# Designing a Minibinder for Ribonuclease VapC

The target is the bacterial ribonuclease VapC.

Target sequence: MSGYLLDTNVISELAKTPPDRHVVTFLKTMDDLWVPVIALYEIEYGLQLLPQGRRRNSIAAVMAGFLDEYNERTLSLDGEAAEYAGGLRAEAHRSGRRLRIADALIAGIAAANDLALATRNVADFDYLPIEVTNPWQSA

Starting binder sequence: MSYEELRSMSREELAEEGKKAGDAGDYEFAADLIIMAIFKGKVSEKTYRYYSKLLDSYYDRLQ

The predicted pose of the binder on its target:
């Protein structure tokens, strides 16, 4: 296991005022970072809900600028990832948990590509057979 | 400044516009521009440390 798949909340931290310094450092210094296609969906949805104005323009530019650097490292939801995601969501259900569809799809992409998942919400994933790390609590 | 204008700027242009915005007291916008500069292409460790110090000063002024 040699890389990280970024949950949407890690990327969107760059739009906070201020973003957490551990997260900024993680995103700047780690070489093997990947973006799930689901994050593109979630970021676009969030941007479309913002009122028009200069703040929305700058947030959109921050997000787009970051994502452009990862264009070749954006991972699609293919059939294998979808099957992993269904299995992980079923496992969550059997554990008495309600794993959101978007989270299941992201976890499926991580599993299919043998990536650790970087997320703020470790408790949503740590009972599943995937490796999870929290960049807010980096060493 | 429009989304399209921001997207067309080089790292150096983003940093310069960020410093101009900061000098004018527009700290939130200045910080946004510097964040964009940090993540546009690869920056040296020296440049990253400089941009980080600018960010710290702008965020301190926003409190």

All structures and outcomes here are computed rather than measured, and real binding may differ.

## The proline loop and the arginine pair

Trial 1 gives the binder methionine in place of Arg7 and arginine in place of Tyr59. Predicted affinity increases. Met7 still lies against the target's Ala61 and Ala64, though the salt bridge to Asp68 is gone. Where tyrosine covered the target's Thr17, Pro18 and Pro19, Arg59 rests on Pro18 and hydrogen bonds to the Pro19 backbone, despite the like charge of nearby Arg21. Either substitution could be responsible. This variant becomes the parent, the design on which trials are built until one improves on it.

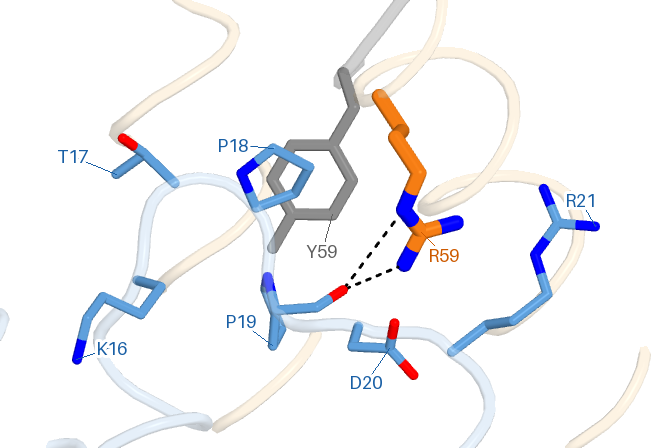
Arginine (orange) in place of Tyr59 (gray), with target residues Lys16 to Arg21 in blue. Only one of the repeated predictions is pictured each time, with dashes for its possible hydrogen bonds; the text counts only contacts that most of the models share.

Trial 2, phenylalanine in place of Asp32, is strongly disfavored by the calculation. The aspartate forms a salt bridge with the target's Arg55 and a hydrogen bond with its Ser58. A bulky, nonpolar ring can supply neither, which probably explains why no reliable complex is predicted.

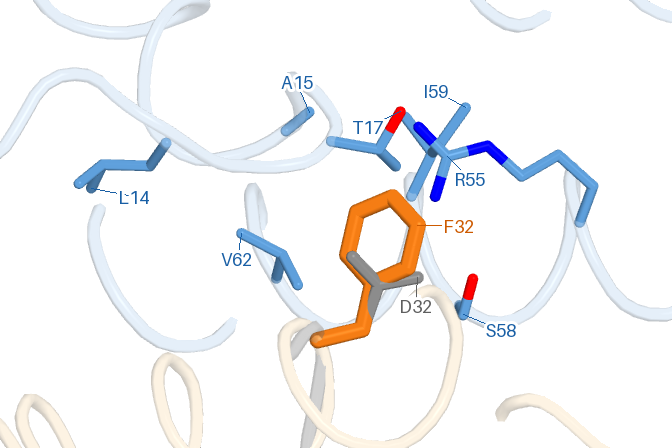
Phenylalanine in place of Asp32, overlaid on the parent's pose near target Arg55, Ser58 and Val62.

Trial 3 puts phenylalanine in place of Tyr3 and arginine in place of Phe29, and predicted binding is greatly reduced. In the parent, Tyr3 covers target alanines 60, 61 and 64, while Phe29 meets target Arg54 and Ser58. The variant's placement is uncertain. Repulsion between the new arginine and Arg54 is plausible, but the two effects cannot be separated.

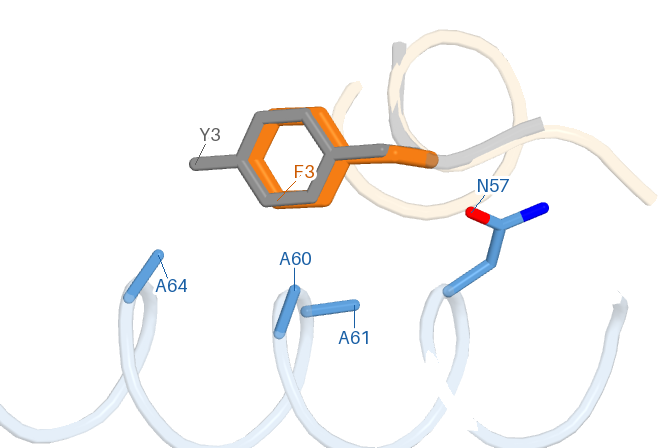
Phenylalanine in place of Tyr3, beside target Asn57, Ala60, Ala61 and Ala64.

With tyrosine in place of Phe29 and valine in place of Asp56, trial 4 is predicted to be highly deleterious. Tyr29 keeps the old ring's contacts, whereas Val56 gives up the salt bridge to target Arg21. The binder's Arg59 also loses its hydrogen bond. The missing negative charge is a reasonable suspect, although tyrosine may contribute.

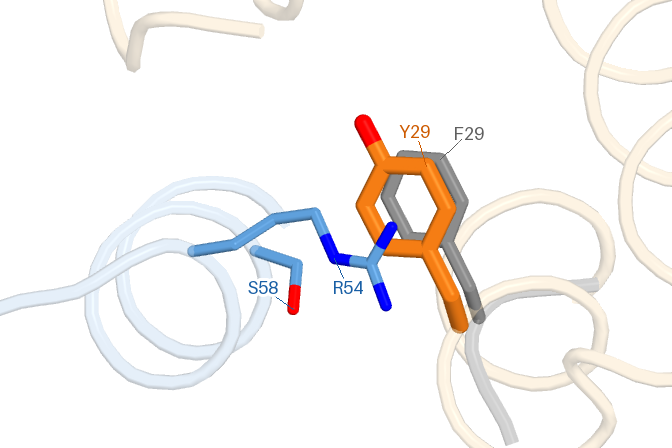
Tyrosine in place of Phe29, beside target Arg54 and Ser58.

## The hydrophobic patch and its borders

Trial 5 places valine in place of Ile35 and lysine in place of Ile38. Predicted affinity decreases sharply. The parent's Ile35 sits among target Leu14, Pro19, Val24 and Val62, and its Ile38 lies along target Lys28. No dependable pose emerges, perhaps because one substitution removes nonpolar surface while the other brings like charges together.

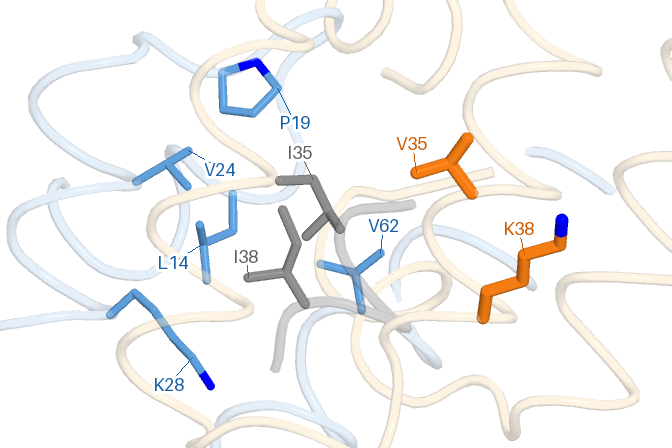
Valine in place of Ile35 and lysine in place of Ile38, overlaid on the parent's pose near target Leu14, Val24 and Lys28.

Trial 6 combines valine in place of Ile35 with arginine in place of Tyr48, and the calculation strongly disfavors it. Valine, one carbon smaller, reaches target Leu14 and Pro19 but no longer Val24 or Val62. Arg48 touches target Lys28 and Thr29 but lacks tyrosine's hydrogen bond to Thr25. Both valine variants also add a positive charge near Lys28, so valine alone cannot be blamed.

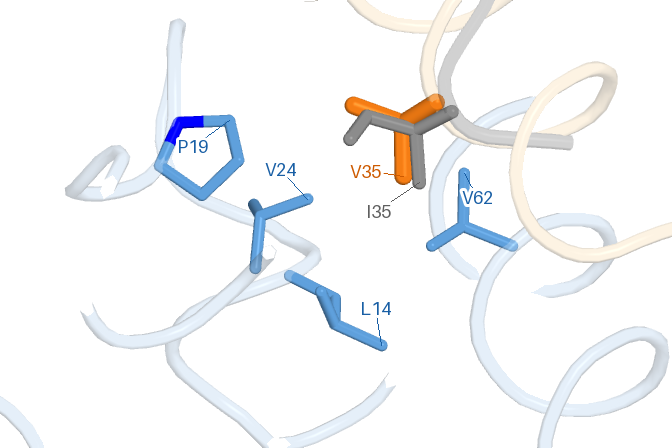
Valine in place of Ile35, among target Leu14, Pro19, Val24 and Val62.

In trial 7, tryptophan in place of Ile38 greatly reduces predicted binding. Isoleucine both rests against target Lys28 and makes a backbone hydrogen bond with it. The variant cannot be positioned with confidence, suggesting that the large indole ring does not fit here.

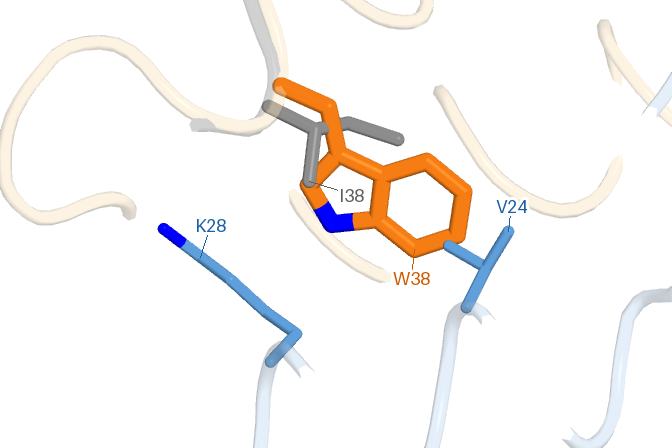
Tryptophan in place of Ile38, next to target Val24 and Lys28.

Trial 8 has asparagine in place of Asp26 and valine in place of Phe29, a pair predicted to be very deleterious. Neutral Asn26 loses the salt bridge to target Arg54, which Val29 only grazes. The binder's Asp32 also parts from target Ser58, so the cost may extend to neighboring polar contacts.

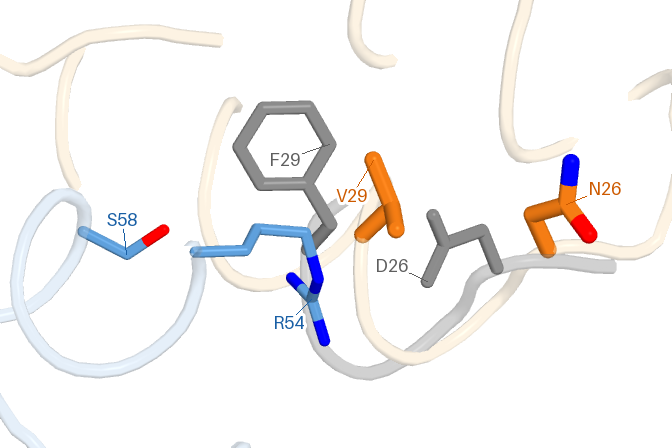
Asparagine in place of Asp26 and valine in place of Phe29, with target Arg54 and Ser58.

Isoleucine in place of Glu28 and asparagine in place of Ile38 make up trial 9. Predicted affinity decreases steeply, and the binding mode is unresolved. The parent's Glu28 lies against target Thr17 and Arg55, where an acid complements the arginine. Removing that charge could hurt, as could making binder position 38 polar.

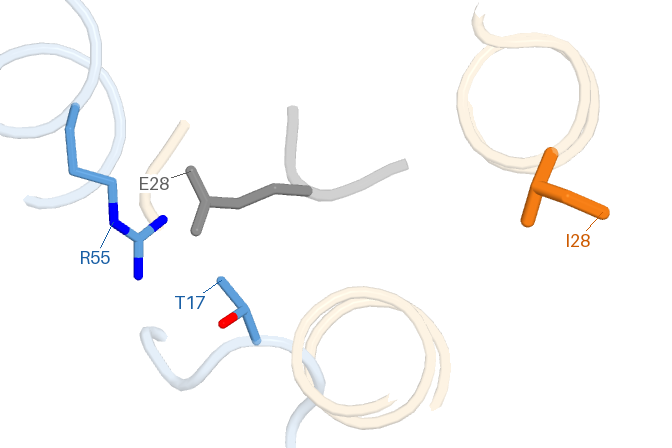
Isoleucine in place of Glu28, overlaid on the parent's pose beside target Thr17 and Arg55.

Trial 10 puts isoleucine in place of Val43 and phenylalanine in place of Tyr48. Predicted binding is improved. Ile43 settles against target Lys28, which valine scarcely reached. Phe48 forgoes the hydrogen bond to target Thr25 but keeps Lys28 and adds Val24. Better nonpolar packing around the lysine's hydrocarbon stem is a likely reason, and both substitutions pass into the new parent.

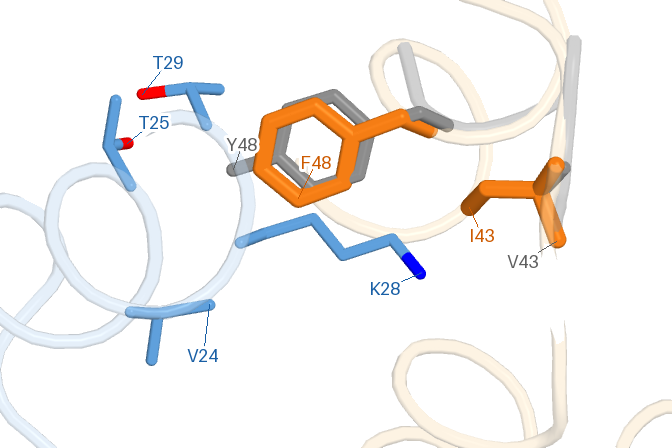
Isoleucine in place of Val43 and phenylalanine in place of Tyr48, with target Val24, Thr25, Lys28 and Thr29.

Trial 11, with asparagine in place of Phe39 and threonine in place of Leu62, is heavily disfavored by the calculation. The parent's Phe39 nestles among target Leu14, Val24, Leu27, Lys28 and Phe66, while its Leu62 merely brushes target Thr17 and Pro18. The variant has no trustworthy pose. Losing the ring seems the likelier cause, since a small amide poorly suits such nonpolar surroundings.

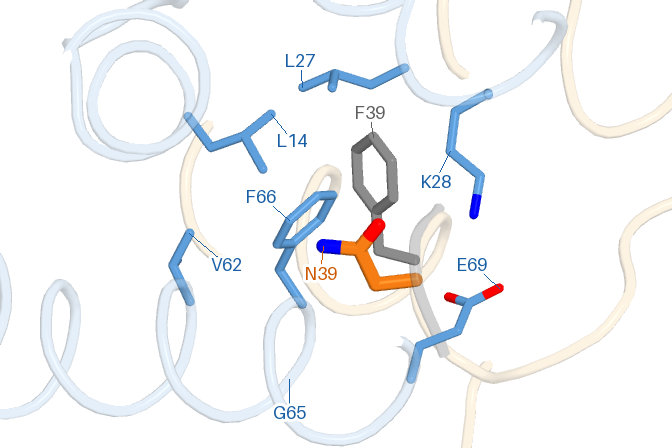
Asparagine in place of Phe39, near target Leu14, Leu27, Lys28 and Phe66.

## The binder's terminal regions

Trial 12 introduces leucine in place of Met1 and glutamine in place of Arg59. There is a large decrease in predicted affinity. In the parent, Met1 makes a backbone hydrogen bond with target Asn57, and Arg59 engages target Pro18 and Pro19. Glutamine may be too short to do the same, but without a credible pose this remains conjecture.

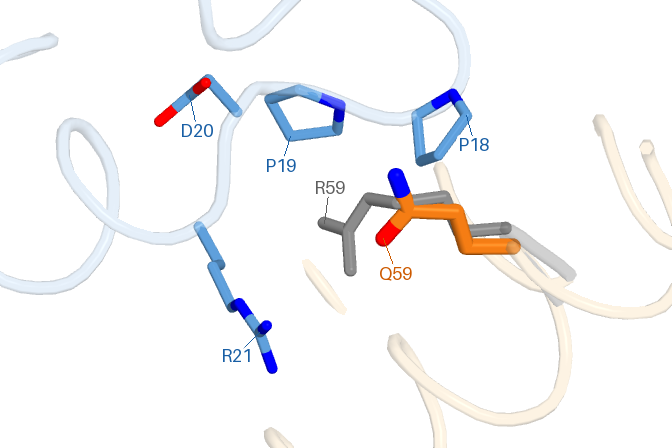
Glutamine in place of Arg59, beside target Pro18 to Arg21.

Threonine in place of Ser2, in trial 13, is predicted to be roughly neutral. Either residue only skims target Asn57, so the added methyl group presumably has little to act on. The parent keeps serine.

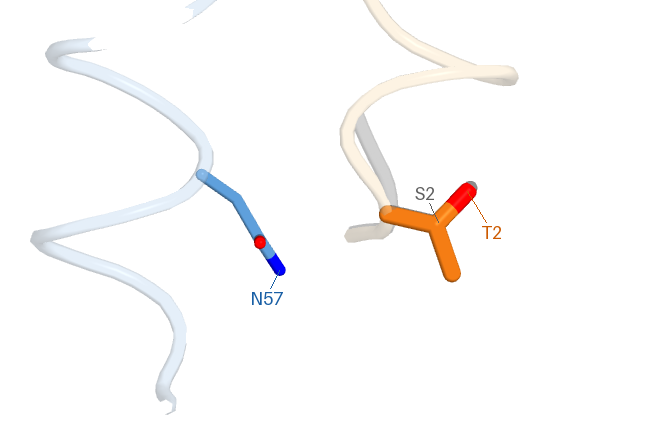
Threonine in place of Ser2, near target Asn57.

## The binder's third helix and its neighbors

Trial 14 sets leucine in place of Phe39 and methionine in place of Phe48, and predicted binding is much reduced. Leu39 keeps target Leu14 and Phe66 but exchanges Val24, Leu27 and Lys28 for Val62 and Gly65. Met48 preserves its predecessor's contacts, while the binder's Ile43 comes away from Lys28. Together the substitutions appear to loosen the packing around that lysine.

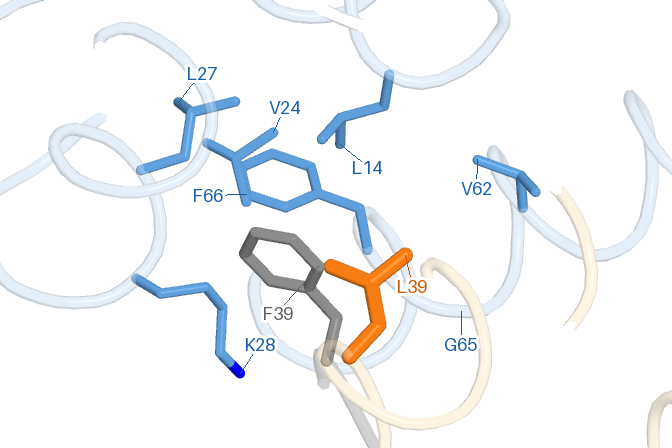
Leucine in place of Phe39, among target Leu14, Val24, Val62 and Phe66.

Trial 15, serine in place of Ala31, is predicted to be beneficial. Alanine hardly meets target Pro18, whereas serine rests against it and hydrogen bonds to the backbone of target Lys16. A small hydroxyl seems well suited to reaching this loop without crowding it. Elsewhere, the binder's Glu28 regains a salt bridge to target Arg55 that was lost in trial 1. This variant becomes the parent.

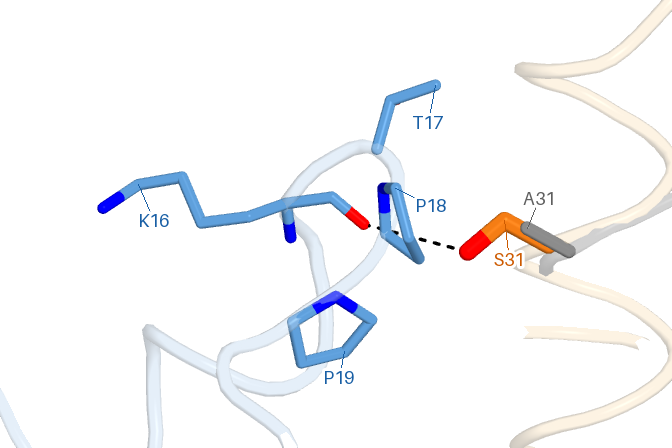
Serine in place of Ala31, beside target Lys16 to Pro19.

Trial 16 tests tryptophan in place of Met36, and predicted affinity decreases greatly. Flexible methionine lies against Ala61 and Val62 on a target helix. A rigid double ring probably overfills that space, consistent with the absence of a convincing modelled complex.

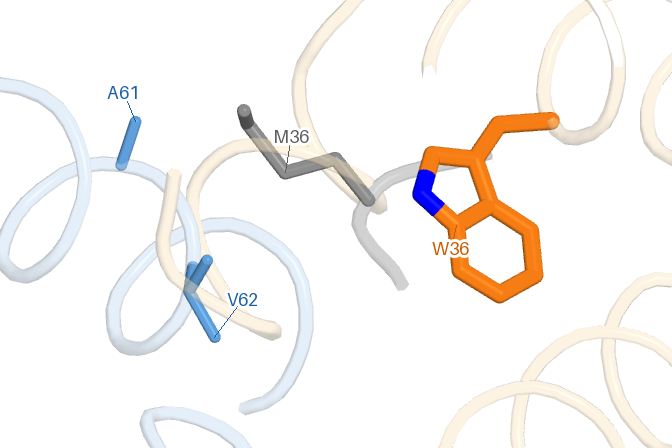
Tryptophan in place of Met36, overlaid on the parent's pose at target Ala61 and Val62.

With methionine in place of Phe39 in trial 17, predicted binding is reduced. Methionine retains target Leu14 and Val24 but loses Leu27, Lys28 and Phe66. Because this substitution stands alone, it suggests that the ring's size and shape matter beyond simple hydrophobicity.

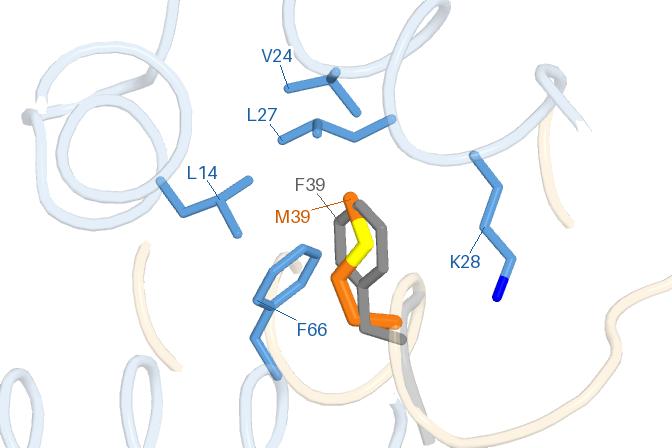
Methionine in place of Phe39, with target Leu14, Val24, Leu27, Lys28 and Phe66.

Trial 18 uses leucine in place of Phe29 and glutamate in place of Asp56. Predicted binding is essentially unchanged, and the parent is retained. Leu29 loses steady contact with target Arg54 and Ser58, while Glu56 touches target Arg21 without the former salt bridge. The contacts do not explain why these losses cost so little, though keeping a negative charge near Arg21 may help.

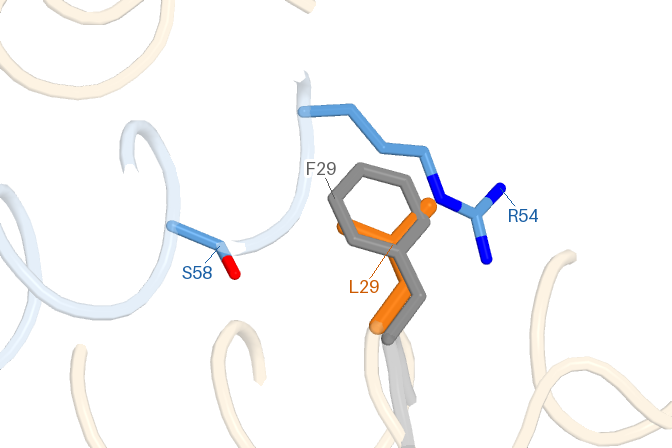
Leucine in place of Phe29, near target Arg54 and Ser58.

Trial 19 puts tyrosine in place of Met36 and leucine in place of Arg59. The calculation strongly disfavors the pair and finds no reliable pose. Tyrosine may crowd target Ala61 and Val62, and leucine's side chain cannot hydrogen bond to the backbone of target Pro19. Either could account for the result.

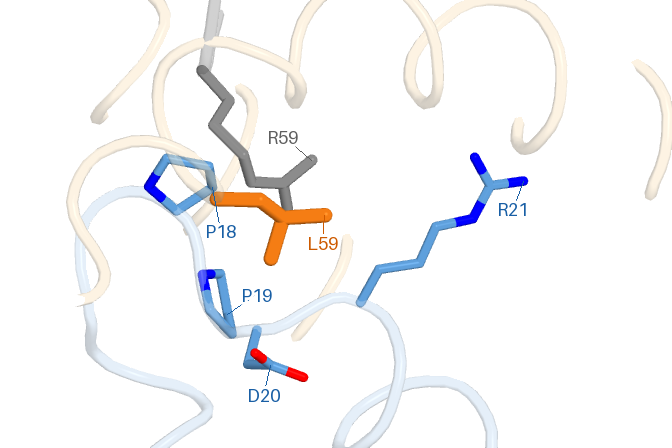
Leucine in place of Arg59, overlaid on the parent's pose beside target Pro18 to Arg21.

## The whole interface

The best design is the one from trial 15, whose predicted affinity is far above that of the start. It carries Met7, Ser31, Ile43, Phe48 and Arg59.

Final binder sequence: MSYEELMSMSREELAEEGKKAGDAGDYEFASDLIIMAIFKGKISEKTFRYYSKLLDSYRDRLQ

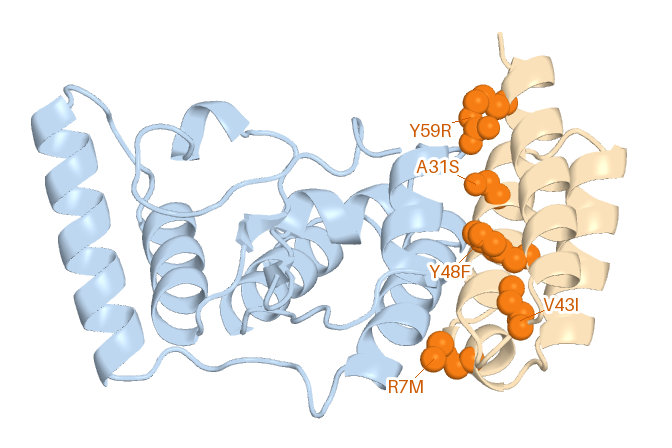
The final complex, with the target in pale blue, the binder in pale orange and the side chains that differ from the start as orange spheres.

The predictions favor a binder with a closely fitted nonpolar center. Phe39 and Ile35 cover the target's Leu14 and Val24, flexible Met36 meets its Ala61 and Val62, and Ile38, Ile43 and Phe48 surround its Lys28.

Around that center, they favor matched polar groups: acids at binder positions 26, 28 and 32 facing target Arg54 and Arg55, another at 56 near target Arg21, and hydrogen bond donors at 31 and 59 for the backbone of the target's proline loop. The evidence is clearest for binder positions 31, 32, 36, 38 and 39, each changed alone, while the other preferences are inferred from paired substitutions.

The calculation disfavors bulky rings at binder positions 32, 36 and 38, and loss of the ring at 39. More tentatively, it argues against shortening Ile35, removing the acids, or adding positive charge beside the target's Lys28 or Arg54.